# Reading the interface between an antibody and ribosomal protein uS10

The starting design is an antibody Fv modelled against a helix, a loop and the terminal strand of small ribosomal subunit protein uS10 from Borrelia duttonii. Every structure here, and every gain, loss or tie in binding, is computed rather than measured.

Target sequence: MITKDKIRVRLFSFDVKILDQSAESIVRAVQKSKAQIKGPIPLPTKIKKYTVLRSPHVNKKSREQFEMRTHKRLIDILEPTSALMDSLMKLELPAGVEVDIKQ

Starting design: VH: QVQLVESGGGVVQPGRSLRLSCAASGFTFRNYIMHWVRQAPGKGLEWVAVIFFNGDLKYSVDSVKGRFTISRDNSKNTLFLQMNSLRAEDTAVYYCAKIGVGIPSPGSTHVWGQGTTVTVSS VL: QSVLTQPPSVSAAPGQKVTISCSGSSSNIGSSDVSWYQQLPGTAPKLLIYDNDERPSGIPDRFSGSKSGTSTTLGITGLQTGDEADYYCGTWDGSLNSGVFGGGTKLTVL

Predicted starting complex, target first:
């Protein structure tokens, strides 16, 4: 079955440094298992904007705006090996990084 | 403190369905793979299924493939096992487990729940 | 039956050493790290060894693990009556795409 020839990993974080460190950790794990890798590829950053009033008793000029940026990386793993699954189960990802894995 | 609590077991007739739940606490659930493991009365451990992070990558043992579906709801820190077309040989204690390499620190390694009992009999 | 082969039972006297073997293949033990579990009567399994030879916090150093080729061994020294339990090896099998366990070894302390 060809449906199991590719594993796609997406990483998400507000913090670019821990995101890229986590991507590097996955690359090392894949290389140790001798599976082929494409990426890490940056994907478009998701930006959310919102406005918060600093004080409910102050005029409208006391408003403040925030941006929350979700940075993304894509890693494709080709022809996964038996050792790859063991390596993926050992990954240590910081709490500020979310991960999606699918085939 | 890392905890896993299974629920949803019971006594059912063959051909019926059950849904097991496993409530997780004390760790960032979405960042860990999760497993179901079962143990028939007087028998050894049998791995049943695994599910990764967001729930899209999952595997199950051939004997349950097509009948059991592992799933997770990361917003509720809950792991599930949907068991359809139950058979007498599915009778077992079902454990929810965080199995894998732990970071060397208290409470961050492999954790097993206490199990929930499924009995399939006519 | 079980993919990994363990002896069904072993026994030894208190204070002695025992080893429990676990044999597999290149698709499991040969390419994946092994964990060992202790199951006391009436309880859930408890992790004893991970990554072939590492002990989790709280596991005394009289429990040890090793791996060579497609075989792995759990060693227990200074046997105590409280060590009476079932012991399982477990790992990932890449050809089956599944976790696999040994059939278990019942340790009796006489």
């Amino acid at each position: 079955m060809i449906t199991k020839d590719k594993i796609r990993v997406r990483l998400f974080s507000f913090d670019v440094k821990i995101l890229d460190q986590s991507a590097e950790s996955i690359v090392r794990a894949v290389q140790k298992s001798k599976a082929q890798i494409k990426g890490p590829i940056p994907l478009p950053t998701k930006i959310k904007k919102y406005t918060v009033l600093r004080s409910p008793h102050v005029n409208k000029k006391s408003r403040e705006q925030f941006e929350m940026r979700t940075h993304k990386r894509l890693i494709d793993i080709l022809e996964p090996t038996s050792a790859l699954m063991d390596s993926l189960m050992k990954l240590e990802l910081p709490a500020g990084v979310e991960v999606d894995i699918k085939q | 403190q890392v905890q896993l609590v299974e629920s949803g077991g019971g006594v059912v007739q063959p051909g019926r369905s059950l849904r097991l739940s496993c409530a997780a606490s004390g760790f960032t659930f979405r960042n860990y793979i999760m497993h179901w493991v079962r143990q028939a009365p007087g028998k050894g451990l049998e791995w049943v299924a695994v599910i990764f992070f967001n729930g899209d990558l999952k595997y199950s043992v051939d004997s349950v493939k097509g009948r059991f579906t592992i799933s997770r709801d990361n917003s509720k820190n809950t792991l599930f096992l949907q068991m359809n077309s139950l058979r007498a040989e599915d009778t077992a204690v079902y454990y929810c487990a965080k199995i894998g390499v732990g970071i060397p620190s208290p409470g961050s390694t492999h954790v097993w729940g206490q199990g929930t009992t499924v009995t399939v009999s006519s | 039956q079980s993919v990994l082969t363990q002896p069904p039972s072993v026994s030894a006297a208190p204070g002695q050493k025992v080893t429990i073997s676990c044999s597999g293949s290149s698709s499991n033990i040969g390419s994946s790290d092994v964990s060992w579990y202790q199951q006391l009567p009436g309880t859930a399994p408890k992790l004893l060894i991970y990554d072939n030879d590492e002990r989790p916090s709280g596991i005394p150093d009289r429990f040890s693990g090793s791996k060579s080729g497609t075989s792995t061994t759990l060693g227990i020294t200074g046997l105590q009556t409280g060590d009476e339990a079932d012991y399982y090896c477990g790992t990932w099998d890449g050809s089956l795409n599944s976790g696999v366990f040994g059939g278990g070894t019942k340790l009796t302390v006489l």

Residues are numbered sequentially along each chain, not by an antibody scheme. The heavy chain lies along the target's strand, where heavy-chain R30 pairs with target E98 and heavy-chain F52, F53 and L57 gather around target I101. The light chain meets the helix, with light-chain W92 against target M85 and M89, and light-chain D33 and D51 forming salt bridges with target K90.

Each round alters the template, meaning the best design so far, and is judged against it.

## Heavy-chain CDR1 across the strand and helix

Round 1 makes heavy-chain R30N, replacing an arginine that rests against target E98 and forms a salt bridge with it. Could you say whether this substitution tends to improve or spoil predicted binding?

Result: It tends to spoil it. The asparagine finds no lasting contact, and although heavy-chain N54 gains a hydrogen bond to target D100, heavy-chain D56 now sits near that same negative charge. A short, neutral side chain probably cannot match arginine's hold on the acidic strand. The template is unchanged.

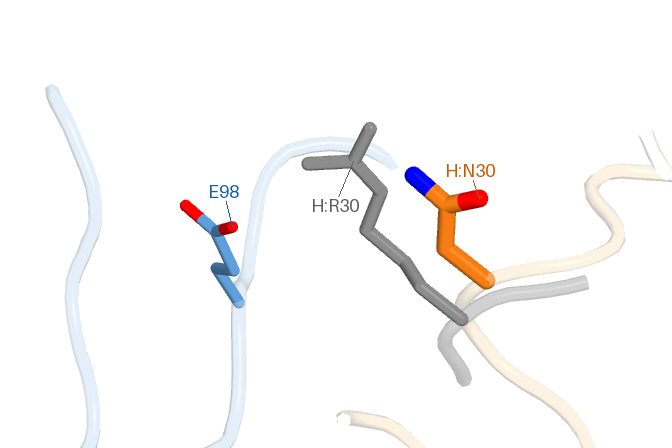
Heavy-chain R30N beside target E98, with the old side chain in gray, the new one in orange and the target in blue. Each close-up shows one of several predicted models, with close polar atoms joined by dashes; only those that persist from model to model count as bonds in the text.

Round 2 makes heavy-chain I33A, at an isoleucine that leans on target M89. True or false: relative to the template, this substitution is predicted to favor binding?

Result: True. Alanine still touches target M89, and light-chain W92 gains a contact with target S82. The smaller side chain may let the helix settle more comfortably against both chains. The substitution is carried forward.

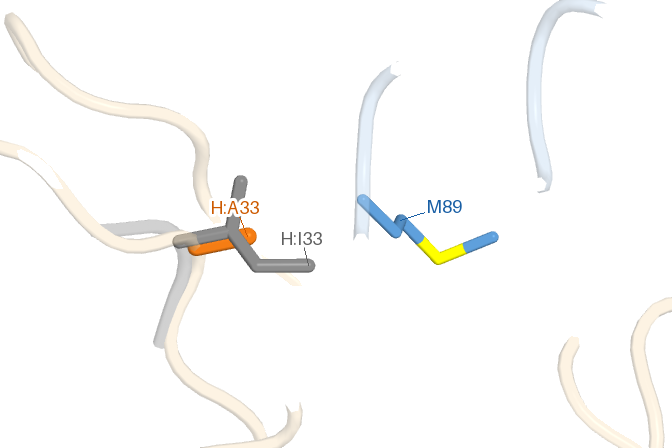
Heavy-chain I33A beside target M89.

## Heavy-chain CDR2 and the hydrophobic patch

Round 3 makes heavy-chain L57N, where leucine lies against target I101 and Q103. Which label would you choose for its predicted effect: beneficial, detrimental or neutral?

Result: Detrimental, by a wide margin. The antibody can no longer be placed reliably on the target, so no new contacts can be read. A polar amide is plausibly a poor replacement for a nonpolar cover over the end of the strand. Leucine stays.

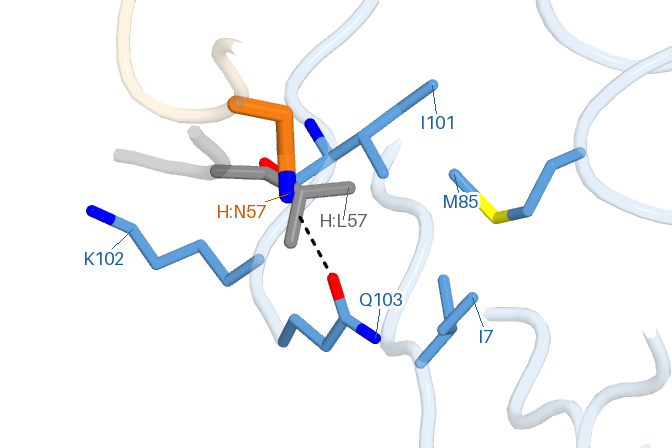
Heavy-chain L57N with target I7, M85, I101, K102 and Q103.

Round 4 makes heavy-chain F53R. In the template, this phenylalanine nestles among target L91, V99 and I101. Does the substitution weaken modelled binding?

Result: Yes, greatly, and the position of the antibody becomes uncertain. The likely cause is that arginine brings a charge into a patch of hydrocarbon side chains while removing the ring that fitted there. The template is retained.

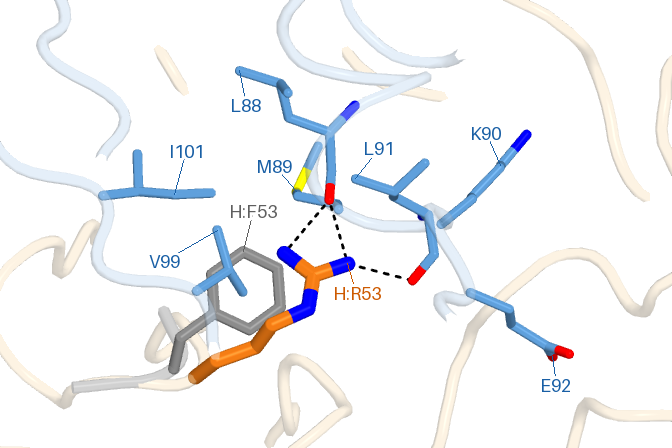
Heavy-chain F53R with target L88, M89, K90, L91, E92, V99 and I101.

Round 5 combines heavy-chain F53Y + heavy-chain H110Y + light-chain G99L. The phenylalanine touches target L91, V99 and I101, while the histidine and glycine have no stable contact. Might this variant be expected to bind more poorly?

Result: No; it is predicted to bind better. Heavy-chain Y53 keeps the ring's contacts and adds a hydrogen bond to the backbone of target L88. Heavy-chain Y110 only grazes target K90, light-chain L99 finds no steady partner, and heavy-chain Y32 loses contact with target E92.

Tyrosine's ability to pack while bonding to backbone is an appealing explanation, but the substitutions arrive together and none can take the credit alone. All three enter the template.

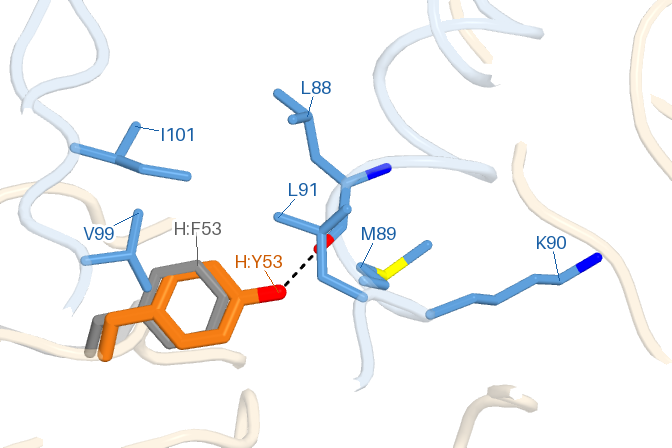
Heavy-chain F53Y with target L88, M89, K90, L91, V99 and I101.

## Heavy-chain CDR3 at the end of the helix

Round 6 makes heavy-chain V101E, at a valine that just brushes target K90. Would you say it hurts or helps predicted binding?

Result: It hurts badly, leaving no dependable model of the complex. A nearby lysine does not guarantee a salt bridge. Glutamate may be too long or too costly to strip of water here, or it may be repelled by target E92. Valine stays.

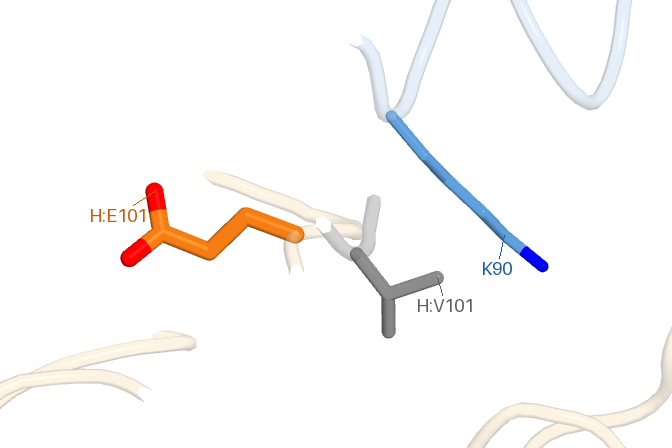
Heavy-chain V101E beside target K90.

Round 7 makes heavy-chain G100W, where glycine has only glancing contact with target M89 and K90. Can you tell whether this tends to improve or spoil computed binding?

Result: It seems to do neither. Tryptophan settles against target K90. Hydrogen bonds appear between heavy-chain Y53 and the backbone of target M89, and between the backbone of light-chain S27 and target S82, but heavy-chain N31 loses its bond to the backbone of target V97. The gains and the loss may cancel, and the template keeps glycine.

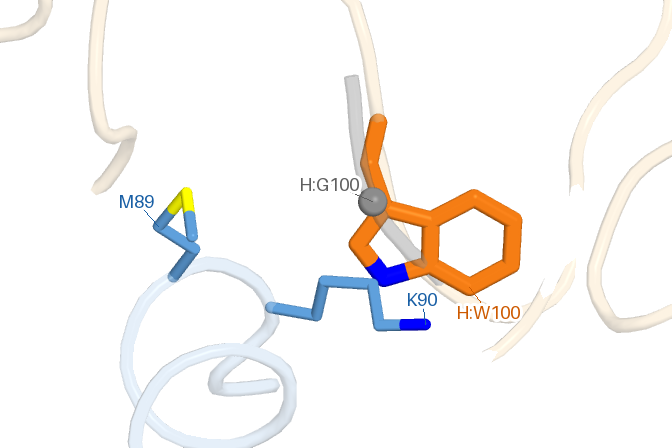
Heavy-chain G100W with target M89 and K90.

## The charged edges

Round 8 makes heavy-chain R30M. In the current template, the arginine lies against target E98, forms salt bridges with target E98 and D100, and hydrogen-bonds to the backbone of target V99. True or false: this substitution would favor modelled binding?

Result: False; it is predicted to disfavor it. Methionine still touches target E98 but makes none of those polar bonds. Heavy-chain N31 shifts its hydrogen bond from the backbone of target V97 to that of P94, while heavy-chain N54 and light-chain S32 lose theirs to target I101 and S82, respectively. Length alone apparently cannot replace arginine's guanidinium group, and arginine stays.

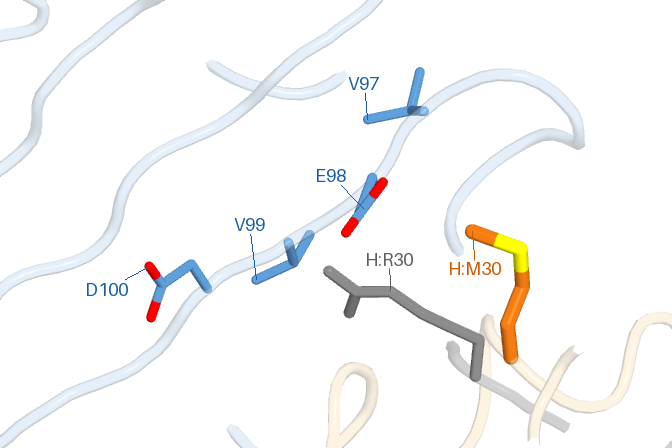
Heavy-chain R30M with target V97, E98, V99 and D100.

Round 9 makes light-chain N52D, at a CDR2 asparagine with no regular contact with the target. Is the predicted effect best labelled beneficial, detrimental or neutral?

Result: Beneficial. The aspartate makes no regular contact either. The backbone of light-chain S27 gains a hydrogen bond to target S82, while light-chain D51 loses its salt bridge with target K90. These contacts do not readily explain the improvement. The substitution joins the template.

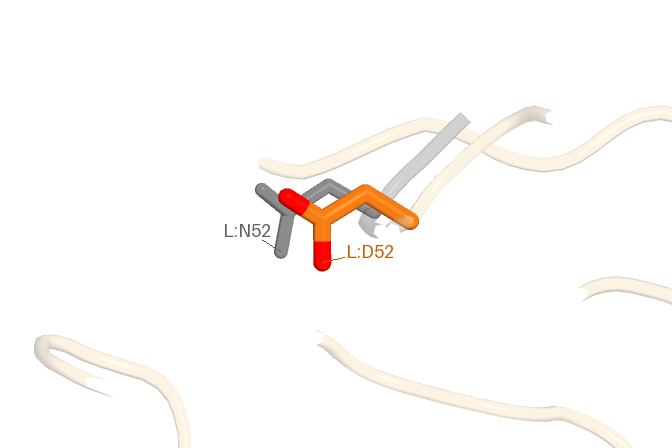
Light-chain N52D, with no target residue close enough to be drawn.

## The central patch and its surroundings

Round 10 combines heavy-chain H35Y + heavy-chain Y53I + heavy-chain L57F. The histidine touches target M89 and the leucine touches target Q103. The tyrosine sits among target L88, L91, V99 and I101, hydrogen-bonding to the backbones of the first two. Does this set weaken predicted binding?

Result: Yes, severely, and no trustworthy binding arrangement emerges. Isoleucine cannot supply the tyrosine's ring or hydroxyl, and the two new aromatic side chains may crowd their neighbors. The blame cannot be divided among them, and none is kept.

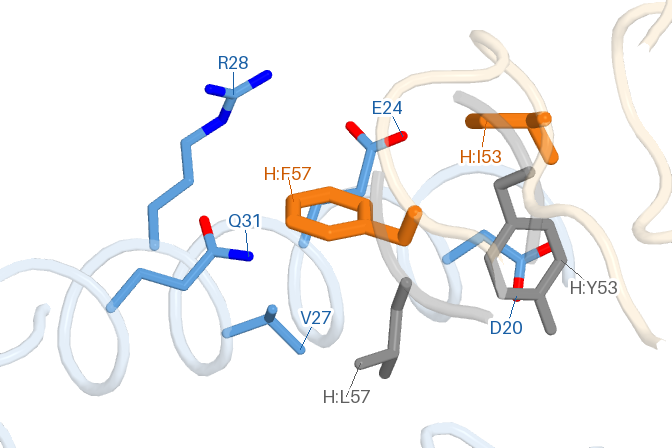
Heavy-chain Y53I + L57F, with the old binder laid onto the new pose and target D20, E24, V27, R28 and Q31 drawn.

Round 11 makes heavy-chain V101Y, at the valine that skims target K90. Might this variant be expected to bind more poorly?

Result: Yes, poorer binding is expected. The tyrosine touches and hydrogen-bonds to target E92, and the heavy chain gains contacts with target M85, M89 and P94. However, the backbones of light-chain S27 and G94 lose their hydrogen bonds to target S82. Since glutamate also fares worse here, a compact nonpolar residue may suit this position. The template is unchanged.

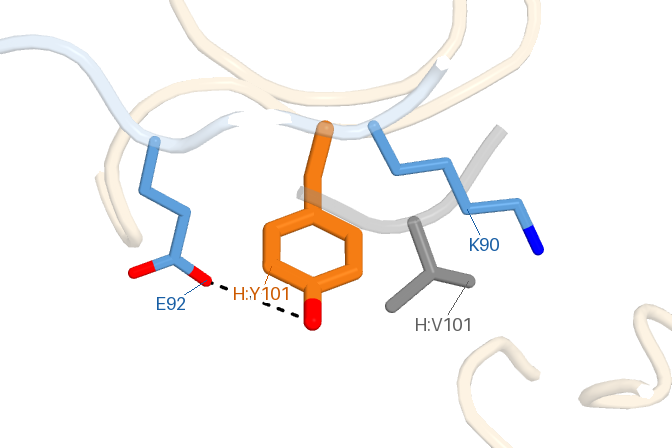
Heavy-chain V101Y, with the old binder laid onto the new pose and target K90 and E92 drawn.

Round 12 combines heavy-chain F52M + light-chain S31R + light-chain G94M. The phenylalanine presses on target L88, M89 and I101, while the serine and the glycine's backbone each hydrogen-bond to target S82. Does this combination hurt or help computed binding?

Result: It hurts greatly, and the modelled placement is too uncertain to interpret. Removing a central ring could loosen the packing, and long side chains could obstruct the close approach to target S82, though this round cannot separate those effects. The set is dropped.

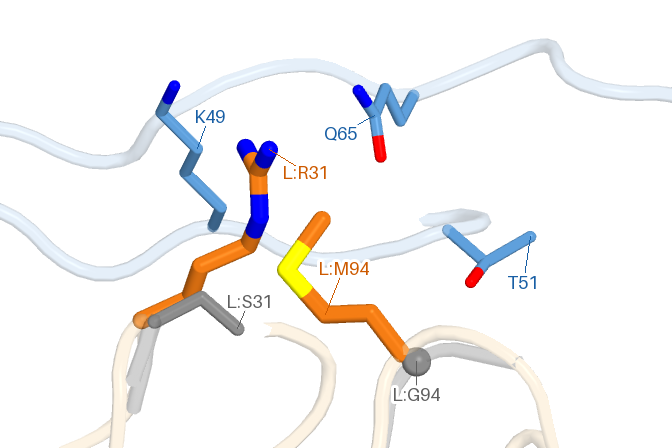
Light-chain G94M + S31R, with the old binder laid onto the new pose and target K49, T51 and Q65 drawn.

## Hydrogen bonds to the target's backbone

Round 13 combines heavy-chain N31M + heavy-chain N54Y + light-chain S31L. The first asparagine hydrogen-bonds to the backbone of target V97. The second bonds to the backbone of target I101 and touches target D100, and the serine bonds to target S82. Would you expect these substitutions to improve or spoil binding?

Result: They are predicted to spoil it badly, with no reliable fit to the target. Each swaps a small hydrogen-bonding side chain for a bulkier, more hydrophobic one, so any or all could be responsible. None is carried forward.

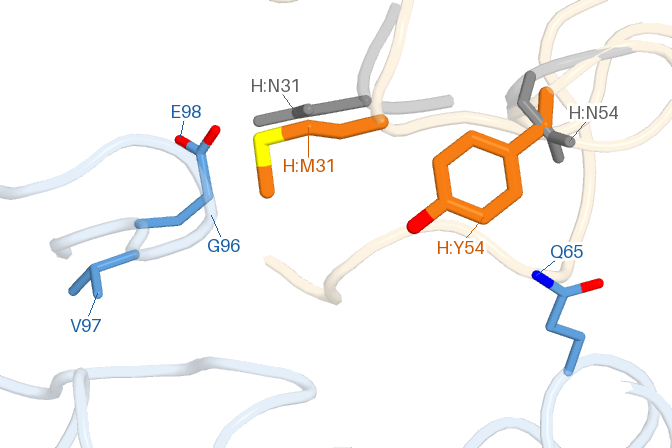
Heavy-chain N31M + N54Y, with the old binder laid onto the new pose and target Q65, G96, V97 and E98 drawn.

Round 14 makes heavy-chain N54K, changing only the asparagine that touches target D100 and bonds to the backbone of target I101. True or false: lysine here would favor predicted binding?

Result: False; it would strongly disfavor it. Lysine still touches target D100 and forms a salt bridge with target E98, but the backbone bond disappears. Heavy-chain N31 also loses its bond to target V97, packing on target L88 and M89 thins, and heavy-chain D56 approaches the like-charged target D100. The short amide probably aligns the loop with the strand in a way that a flexible lysine cannot. Asparagine stays.

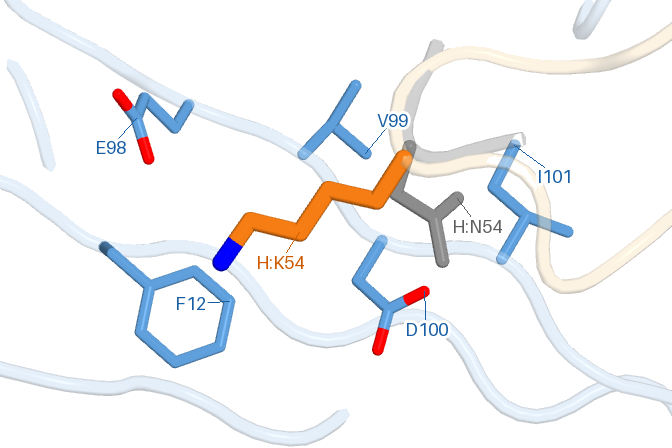
Heavy-chain N54K with target F12, E98, V99, D100 and I101.

## Side chains facing the helix and strand

Round 15 combines heavy-chain F52L + heavy-chain G100N + light-chain N97F. The phenylalanine contacts target L88, M89 and I101, the glycine scarcely reaches target K90, and the asparagine has no steady partner. Which label fits the prediction: beneficial, detrimental or neutral?

Result: Detrimental, and strongly so. Heavy-chain L52 touches target M85 and L88 but misses M89 and I101. Heavy-chain N100 makes no lasting contact, and light-chain F97 meets target M85. Light-chain S27 and G94 lose their bonds to target S82. Losing the ring that spans helix and strand is a plausible cause, although it is never tested alone. The template stands.

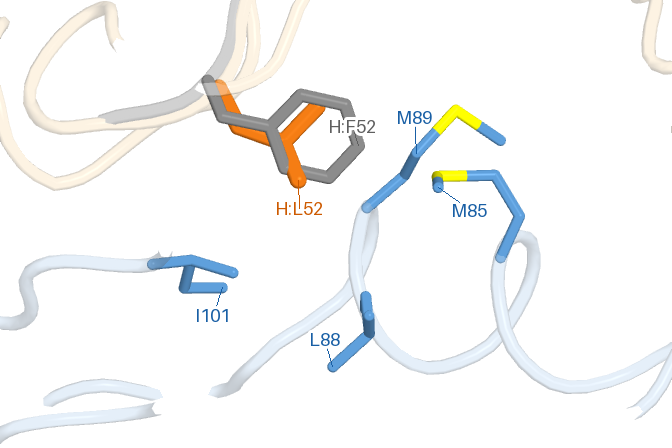
Heavy-chain F52L with target M85, L88, M89 and I101.

Round 16 makes heavy-chain L57V, at a leucine that now rests on target Q103. Does it weaken modelled binding?

Result: No, predicted binding looks about the same. Valine contacts target I101 and K102, and the heavy chain gains contacts with target M85, M89 and E92, while light-chain S27 and G94 let go of target S82. Set beside round 3, this suggests that nonpolar character matters more here than leucine's exact shape. The template keeps leucine.

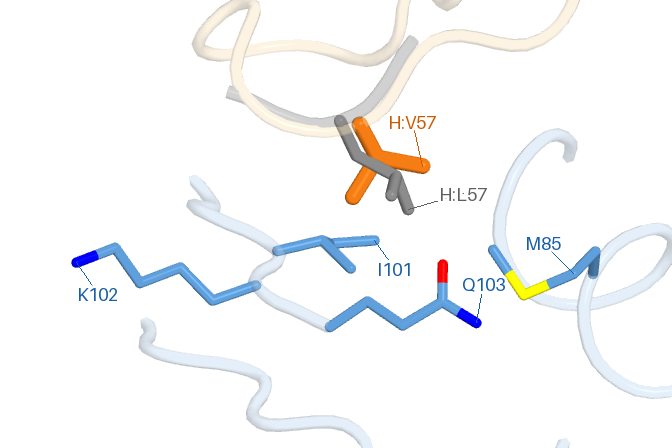
Heavy-chain L57V with target M85, I101, K102 and Q103.

Round 17 makes heavy-chain R30K, at the arginine that lies against target E98 and pairs with its charge. Should this variant be expected to bind more poorly?

Result: Yes, weaker binding is predicted, even though lysine keeps both the contact and the salt bridge. Heavy-chain N31 trades its bond to the backbone of target V97 for bonds to the backbones of target L93 and P94, and heavy-chain N54 gains one to target D100. With asparagine, methionine and lysine all falling short, arginine's flat, multiply bonding tip probably matters beyond its charge. Arginine stays.

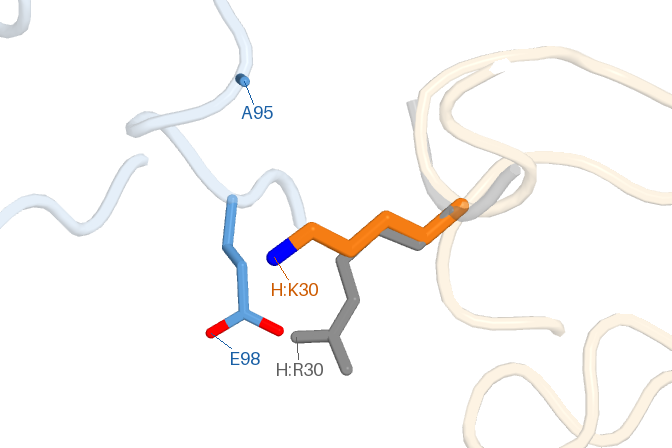
Heavy-chain R30K with target A95 and E98.

## The whole interface

The best design overall is the template set in round 9. It carries heavy-chain I33A + F53Y + H110Y and light-chain N52D + G99L. It is predicted to bind far better than the starting design, and its interface is modelled with confidence.

Final design: VH: QVQLVESGGGVVQPGRSLRLSCAASGFTFRNYAMHWVRQAPGKGLEWVAVIFYNGDLKYSVDSVKGRFTISRDNSKNTLFLQMNSLRAEDTAVYYCAKIGVGIPSPGSTYVWGQGTTVTVSS VL: QSVLTQPPSVSAAPGQKVTISCSGSSSNIGSSDVSWYQQLPGTAPKLLIYDDDERPSGIPDRFSGSKSGTSTTLGITGLQTGDEADYYCGTWDGSLNSLVFGGGTKLTVL

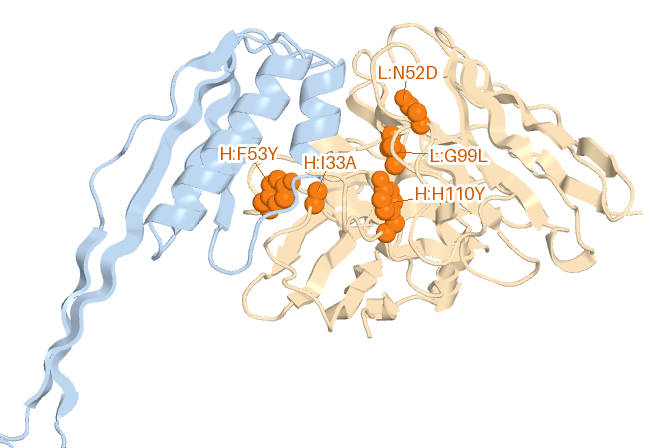
The whole final complex, with the target in pale blue, the binder in pale orange and the side chains that differ from the start as orange spheres.

The predictions favor an aromatic center over target L88, M89, L91, V99 and I101. Heavy-chain F52 and Y53 supply it, and the tyrosine also bonds to backbone, although its advantage is seen only alongside other substitutions. Next to them, a small alanine is favored over isoleucine at heavy-chain position 33.

Along the strand and the adjoining loop, the predictions favor arginine at heavy-chain position 30, a backbone-bonding asparagine at heavy-chain 54, and leucine or valine at heavy-chain 57. Heavy-chain N31 adds another bond to the target's backbone. On the helix, light-chain W92 covers target M85 and M89, while small light-chain residues hydrogen-bond to target S82. Outside the steady contacts, aspartate is favored at light-chain position 52 for reasons that remain unclear.

The predictions argue against arginine in the hydrophobic patch at heavy-chain position 53, lysine at heavy-chain 54, a polar amide at heavy-chain 57, and glutamate or tyrosine in place of heavy-chain V101. They also caution against trading established backbone hydrogen bonds for a new salt bridge or extra packing, since variants that do so fare no better, and often worse.